# Editing a minibinder against an elongation factor domain protein

The target is a translation elongation factor EFG/EF2 domain-containing protein.

Target sequence: MRPILTPARPSRERARPPTAARARPDYRGPVQQEPSFPPRPLRDVRAVYARQAGCPADFAEITVDFEPGEPGVAFEVHADLRTRDFLAPEELTAYQQAVALGIREELTALEAAHPVAVAAVLRALGIHEVDSHAGAFRHAGRLAVRRALTLAYGPPPRPKRRRPRLGR

Starting binder: QRYREQLERFARQFGVSERNYREFERKLEEYIERYPEELRDIDRFEPQDFNYLFYFLNNGGTLEQLRRYLRRRR

The two are predicted to dock like this:
Amino acid sequence: MRPILTPARPSRERARPPTAARARPDYRGPVQQEPSFPPRPLRDVRAVYARQAGCPADFAEITVDFEPGEPGVAFEVHADLRTRDFLAPEELTAYQQAVALGIREELTALEAAHPVAVAAVLRALGIHEVDSHAGAFRHAGRLAVRRALTLAYGPPPRPKRRRPRLGR
Amino acid sequence: QRYREQLERFARQFGVSERNYREFERKLEEYIERYPEELRDIDRFEPQDFNYLFYFLNNGGTLEQLRRYLRRRR
């Protein structure tokens, strides 16, 4: 068995039960739950994925609205999807699907630790004639979720960089 | 409406709100009335064709762009 640097022991295991019905006889109120993502409409969330070292230039720009919705993740395309130039049909489909995939990947990861009830609505695609690919739009989808999380909850805590260990 | 099943598949696959679906349905019907020969095969369209038409009708697509799309499609 591999040694684990810090055994994950959730301190929150000792949290009070969600229902304290025994403490309040005849209470039949709703079970209290954490607010789901997003806690309010988050509109005009702009994400730009640009240029990765060691690759051909990459570019994708998107604008997404994150609206409170039904539990889970819905992806929608706005009727007034803005693009600078009129897109070829193949690009339109490929980029929409790539954005949806990137958004779903990030929100599915969040759902493991946080309730999610969202409609992600694609409002705009920014395309570079040479540098845009489906992969760039997938990355932009992930970035849009991260920016929405920052807007909703503030920046995430910085993970510690790996350092030479002083002990176990 | 002879393309209803395909239109509904489009709306589910690409995520179109109920309001936008109704508006698109109305615009598409009007467009078919205006250009019946161009869209005579609409009952054979796939969901990605309706996704293109959704974008096309909402972004000021020209008849020449539609004709080019239809030629390349088949």

All structures and outcomes here are computed, not measured, and each effect comes from comparing predicted interfaces.

## Round 1: asparagine 59 to arginine

Changing the binder's asparagine 59 to arginine raises predicted affinity, and the variant becomes the running best. In helix 4, Asn59 hydrogen-bonds to the backbone of target Leu81 and rests against Phe86. Arginine keeps the Phe86 contact but bonds instead to the side chain and backbone of Thr83, so its reach may suit this loop.

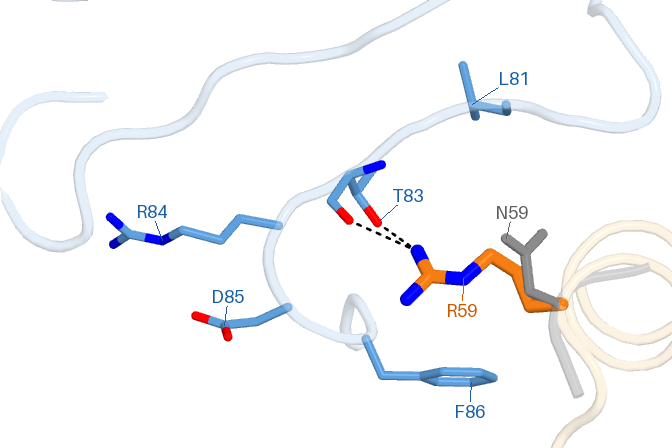
Asparagine 59 (gray, old) to arginine (orange, new), with target residues Leu81, Thr83 and Phe86 in blue. The close-ups each come from a single predicted structure, whose polar contacts are dashed; the text follows the consensus of the predictions, so the two can differ.

## Round 2: arginine 59 to asparagine, leucine 63 to proline

Returning arginine 59 to asparagine while changing leucine 63 to proline is predicted to destabilize the complex, and neither edit is kept. Asn59 regains the target's Leu81 backbone but loses Thr83 and Phe86. Position 63 makes no steady target contact with either residue, though proline could disturb helix 5.

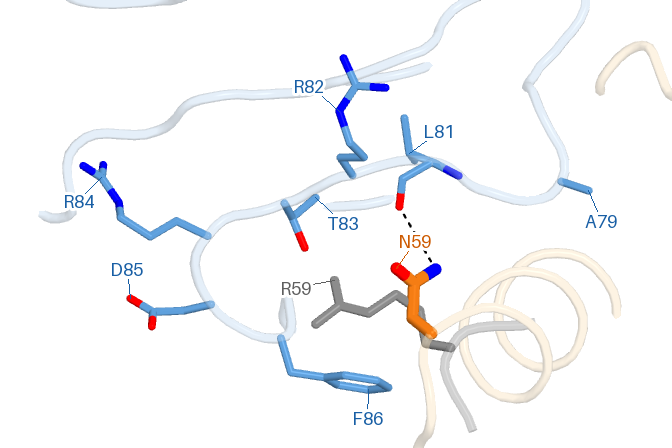
Arginine 59 to asparagine, beside target Leu81, Thr83 and Phe86.

## Round 3: asparagine 20 to isoleucine, tyrosine 55 to glutamine

With asparagine 20 changed to isoleucine and tyrosine 55 to glutamine, predicted affinity falls sharply, so both are dropped. The variant cannot be placed reliably. In the running best, Asn20 in helix 2 touches target Ala79, while Tyr55 in helix 4 lies against Leu81, Phe86, Leu87 and Leu92 and hydrogen-bonds to Thr83 and the Leu87 backbone. Glutamine probably covers this hydrophobic patch poorly, but either edit could be responsible.

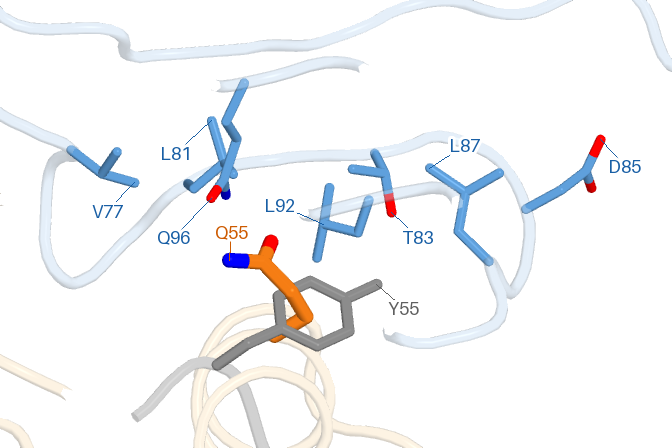
Tyrosine 55 to glutamine, near target Leu81, Leu87 and Leu92.

## Round 4: arginine 12 to glutamine, phenylalanine 24 to tyrosine

Changing arginine 12 to glutamine and phenylalanine 24 to tyrosine is predicted to stabilize the complex greatly, giving a new running best. Neither old residue holds a steady target contact, nor does Gln12 in helix 1. Tyr24 in helix 2, however, hydrogen-bonds to the target's Val77 backbone and sits against His78 and Ala79.

The binder also shifts. Its Ser17 and Asn20 gain hydrogen bonds to target Glu76, while its Gly15, Tyr52 and Phe54 lose contact with Val77, Phe86 and Ala79, respectively. The added hydroxyl plausibly anchors this pose, although neither edit is tested alone.

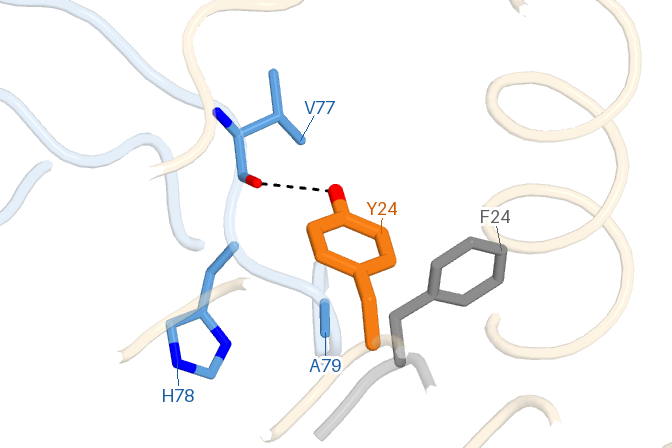
Phenylalanine 24 to tyrosine, beside target Val77, His78 and Ala79.

## Round 5: asparagine 20 to isoleucine, arginine 59 to phenylalanine

Predicted affinity falls steeply when asparagine 20 becomes isoleucine and arginine 59 becomes phenylalanine, and the running best stands. Asn20 now hydrogen-bonds to target Glu76 and the Val77 and Ala79 backbones, while Arg59 lies along Thr83, Asp85 and Phe86, bonding to the Asp85 backbone. Neither new side chain can form such bonds, which may explain the variant's uncertain placement.

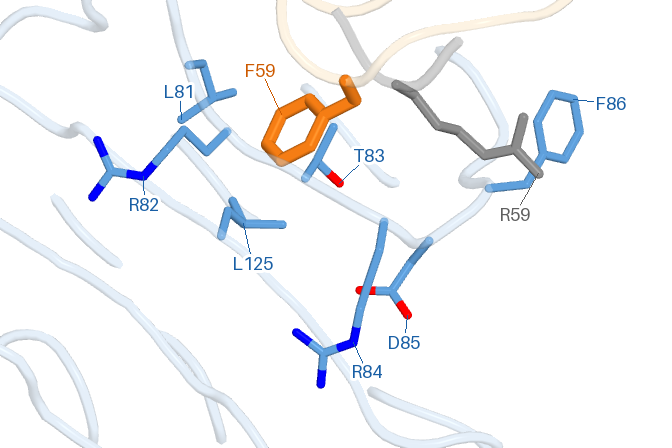
Arginine 59 to phenylalanine, overlaid on the earlier pose near target Thr83, Asp85 and Phe86.

## Round 6: arginine 59 to asparagine

On its own, arginine 59 to asparagine lowers predicted affinity and is not retained. Asparagine bonds to the target's Leu81 and Thr83 backbones and touches Arg82, and binder Tyr24 gains a bond to the His78 backbone. These additions apparently do not offset losing contact with target Asp85 and Phe86.

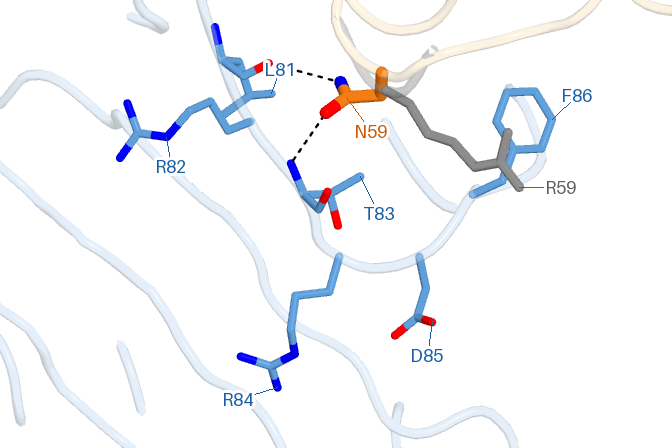
Arginine 59 to asparagine, along the target loop from Leu81 to Phe86.

## Round 7: glutamate 23 to leucine, asparagine 58 to lysine

Together, glutamate 23 to leucine and asparagine 58 to lysine are predicted to destabilize the complex severely, and both are discarded. No dependable pose emerges. Leucine removes a like charge from helix 2 near target Asp80, which might seem helpful. Lysine, though, replaces a short helix 4 amide that bonds to the target's Ala79 and Leu81 backbones, and may be too long to do likewise.

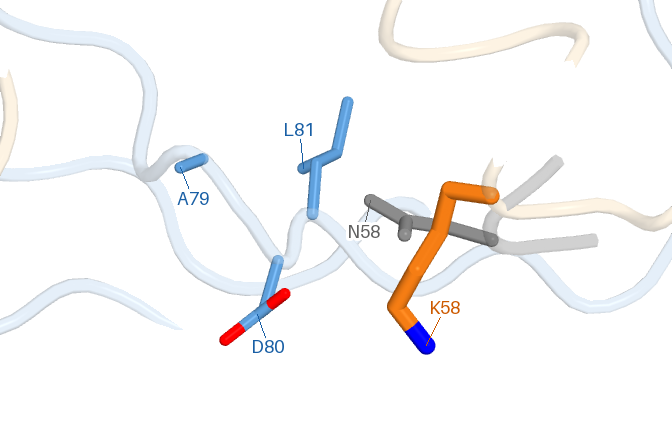
Asparagine 58 to lysine, beside target Ala79, Asp80 and Leu81.

## Round 8: valine 16 to arginine, arginine 19 to isoleucine

Valine 16 to arginine, paired with arginine 19 to isoleucine, brings a large fall in predicted affinity and is set aside. The binder's loop residue Val16 only grazes target Glu76, whereas Arg19 in helix 2 forms a salt bridge with Glu67. Isoleucine cannot supply that charge, a possible reason why the variant's position is unresolved.

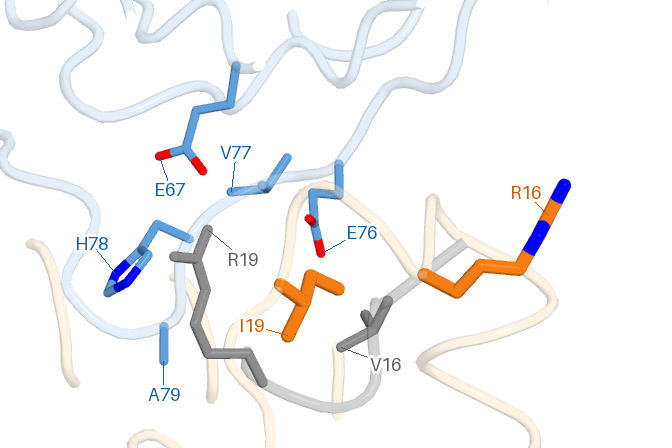
Valine 16 to arginine and arginine 19 to isoleucine, overlaid on the earlier pose near target Glu67 and Glu76.

## Round 9: phenylalanine 14 to tyrosine, arginine 59 to glutamate

Predicted affinity falls with phenylalanine 14 to tyrosine and arginine 59 to glutamate, leaving the running best unchanged. Either ring at 14, in helix 1, only brushes the target around Phe75, Glu76 and Gln96. Glu59 loses target Asp85 and Phe86 and scarcely meets Thr83, perhaps repelled by Asp85. New contacts from binder Glu23, Tyr24 and Tyr52 do not appear to compensate.

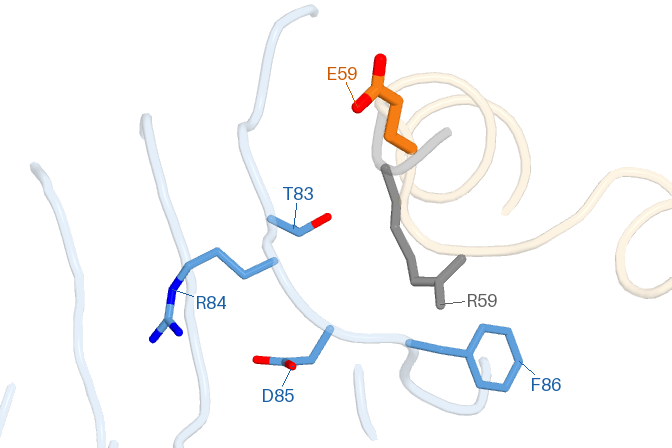
Arginine 59 to glutamate, near target Thr83, Asp85 and Phe86.

## Round 10: glutamate 23 to tyrosine, arginine 26 to histidine

Changing glutamate 23 to tyrosine and arginine 26 to histidine is predicted to destabilize the complex markedly, so the pair is abandoned. The variant has no trustworthy placement, which the earlier contacts do not explain: in helix 2, Glu23 faces the like-charged target Asp80, and Arg26 has no steady target partner.

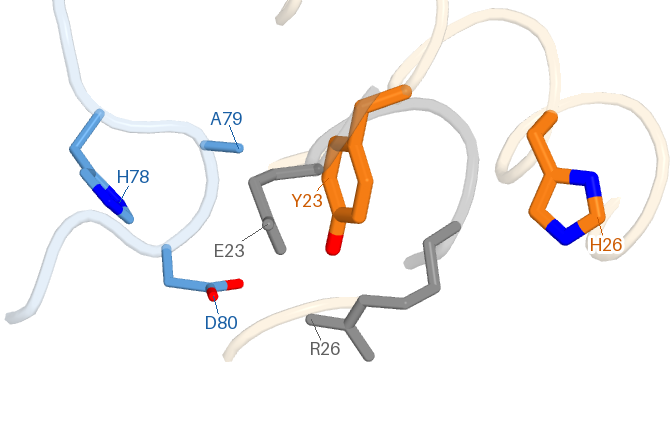
Glutamate 23 to tyrosine and arginine 26 to histidine, with target His78, Ala79 and Asp80.

## Round 11: phenylalanine 56 to methionine, arginine 59 to serine

Phenylalanine 56 to methionine with arginine 59 to serine leaves predicted affinity about level, and the running best stays. In helix 4, Met56 meets target Phe86 more lightly than phenylalanine does. Ser59 gives up Thr83 and Asp85 but still touches Phe86. Arginine's charge and backbone bond thus seem dispensable, at least alongside Met56.

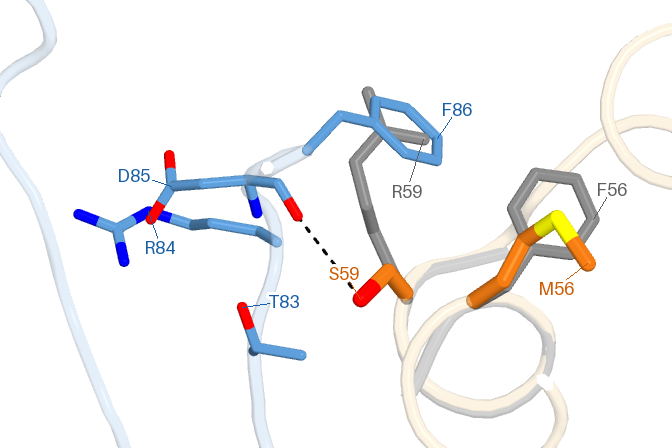
Phenylalanine 56 to methionine and arginine 59 to serine, near target Asp85 and Phe86.

## Round 12: tyrosine 24 to valine, arginine 59 to glutamate

When tyrosine 24 becomes valine and arginine 59 becomes glutamate, predicted affinity falls heavily, and neither edit survives. The pose is now indeterminate. Valine lacks the ring that meets target His78 and Ala79 and the hydroxyl that reaches Val77. Glu59 accompanies a milder fall in round 9, which points toward position 24 without isolating it.

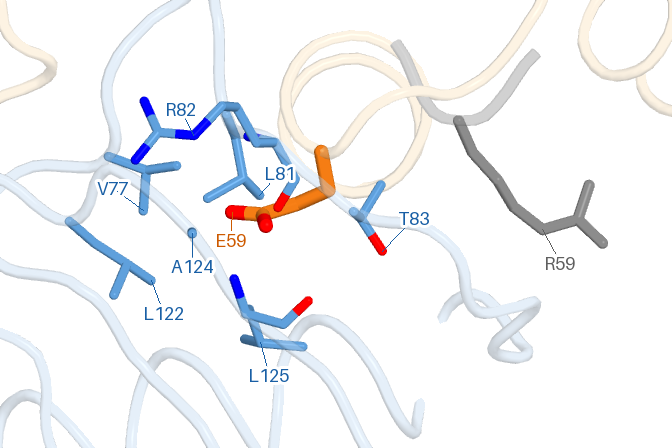
Arginine 59 to glutamate, overlaid on the earlier pose near target Leu81, Arg82 and Thr83.

## Round 13: asparagine 51 to threonine

Asparagine 51 to threonine is predicted to destabilize the complex strongly and is not adopted. Asn51 in helix 4 hydrogen-bonds to target Gln96, whereas the variant cannot be positioned with confidence. Threonine is also polar, but being shorter and branched it may miss Gln96 or fit the helix poorly.

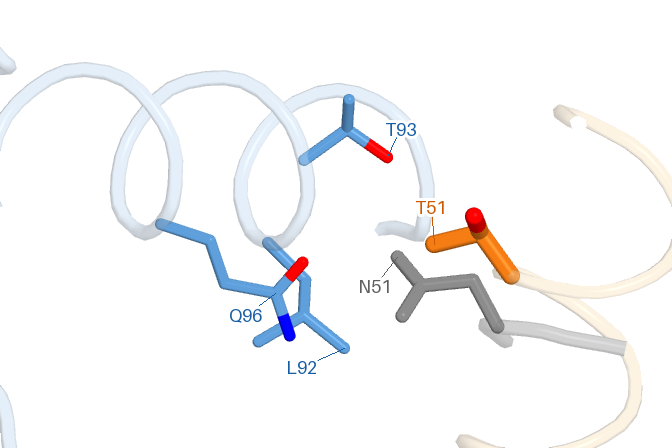
Asparagine 51 to threonine, near target Leu92, Thr93 and Gln96.

## Round 14: phenylalanine 14 to tryptophan, lysine 27 to leucine

A large fall in predicted affinity follows phenylalanine 14 to tryptophan and lysine 27 to leucine, so the running best holds. Lys27 in helix 2 leans on target Ala79 and forms a salt bridge with Asp80, which leucine cannot do. Tryptophan also adds bulk where Phe14 only skims the target. Either could account for the lack of a reliable pose.

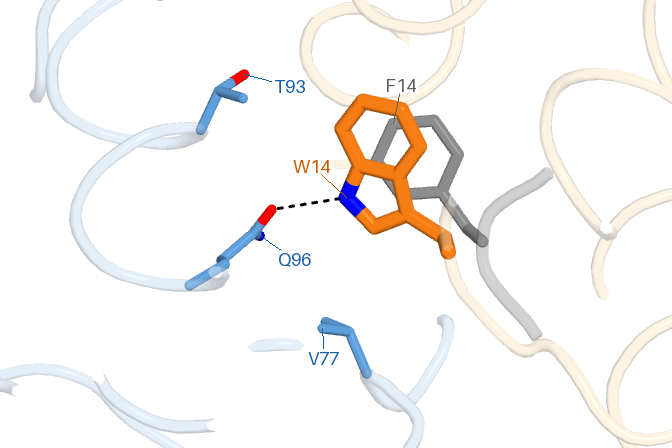
Phenylalanine 14 to tryptophan, near target Val77, Thr93 and Gln96.

## Round 15: tyrosine 55 to phenylalanine, phenylalanine 56 to leucine

With tyrosine 55 changed to phenylalanine and phenylalanine 56 to leucine, predicted affinity rises, and this becomes the running best. Phe55 gives up tyrosine's bonds to the target's Asp85 and Leu87 backbones, keeps Thr83, Leu87 and Leu92, and adds Phe86, which position 56 no longer steadily touches. A nonpolar ring may suit this patch, though the edits' contributions cannot be separated.

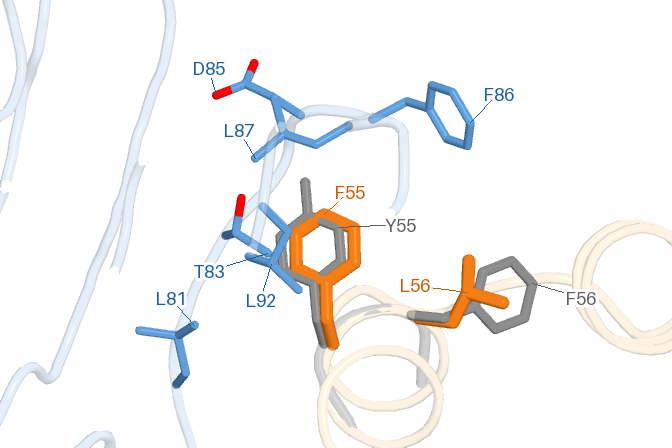
Tyrosine 55 to phenylalanine and phenylalanine 56 to leucine, beside target Phe86, Leu87 and Leu92.

## Round 16: phenylalanine 55 to tryptophan

Phenylalanine 55 to tryptophan makes predicted affinity fall sharply and is not kept. Tryptophan retains the same target neighbors and adds a hydrogen bond to Thr83, but binder Asn58 loses its bond to the Leu81 backbone. The larger ring may crowd the loop.

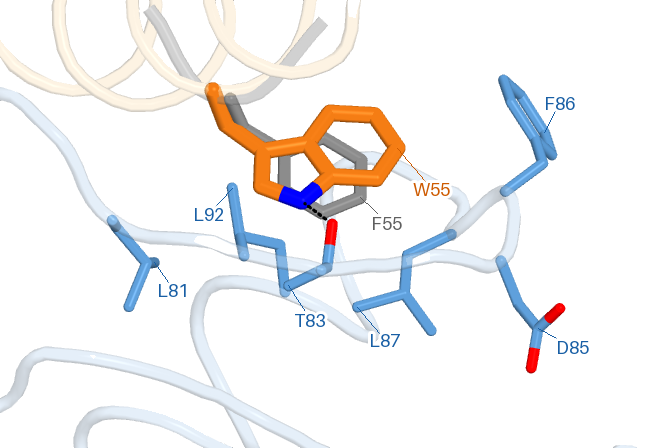
Phenylalanine 55 to tryptophan, among target Leu81, Thr83, Phe86, Leu87 and Leu92.

## What the predictions favor

The best design overall comes from round 15. It carries Gln12, Tyr24, Phe55, Leu56 and Arg59, and has a confidently modelled interface with much higher predicted affinity than the start.

Final binder: QRYREQLERFAQQFGVSERNYREYERKLEEYIERYPEELRDIDRFEPQDFNYLFFLLNRGGTLEQLRRYLRRRR

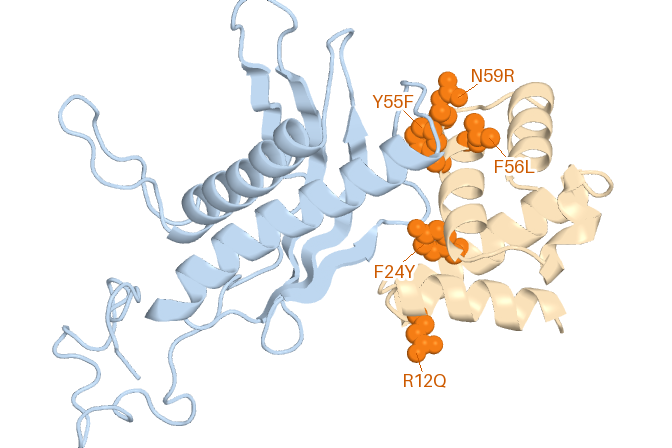
The final complex, with the target pale blue, the binder pale orange and side chains that differ from the start as orange spheres.

Around the target's Glu76 to Asp80, the predictions favor hydrogen-bonding side chains at binder positions 17, 20 and 24, namely serine, asparagine and tyrosine. Positive charges at binder 19 and 27 pair with target Glu67 and Asp80. The evidence for these positions comes from contacts and paired edits.

On helix 4, they favor asparagine at 51 for target Gln96, a phenylalanine-sized ring at 55 for Phe86, Leu87 and Leu92, and a short amide at 58 for the Ala79 and Leu81 backbones. At 59, arginine is preferred to asparagine, though serine is tolerated alongside Met56.

Single edits argue against threonine at 51 and tryptophan at 55. Paired edits, less conclusively, argue against glutamate at 59 and against hydrophobic replacements for the polar and charged residues of helix 2.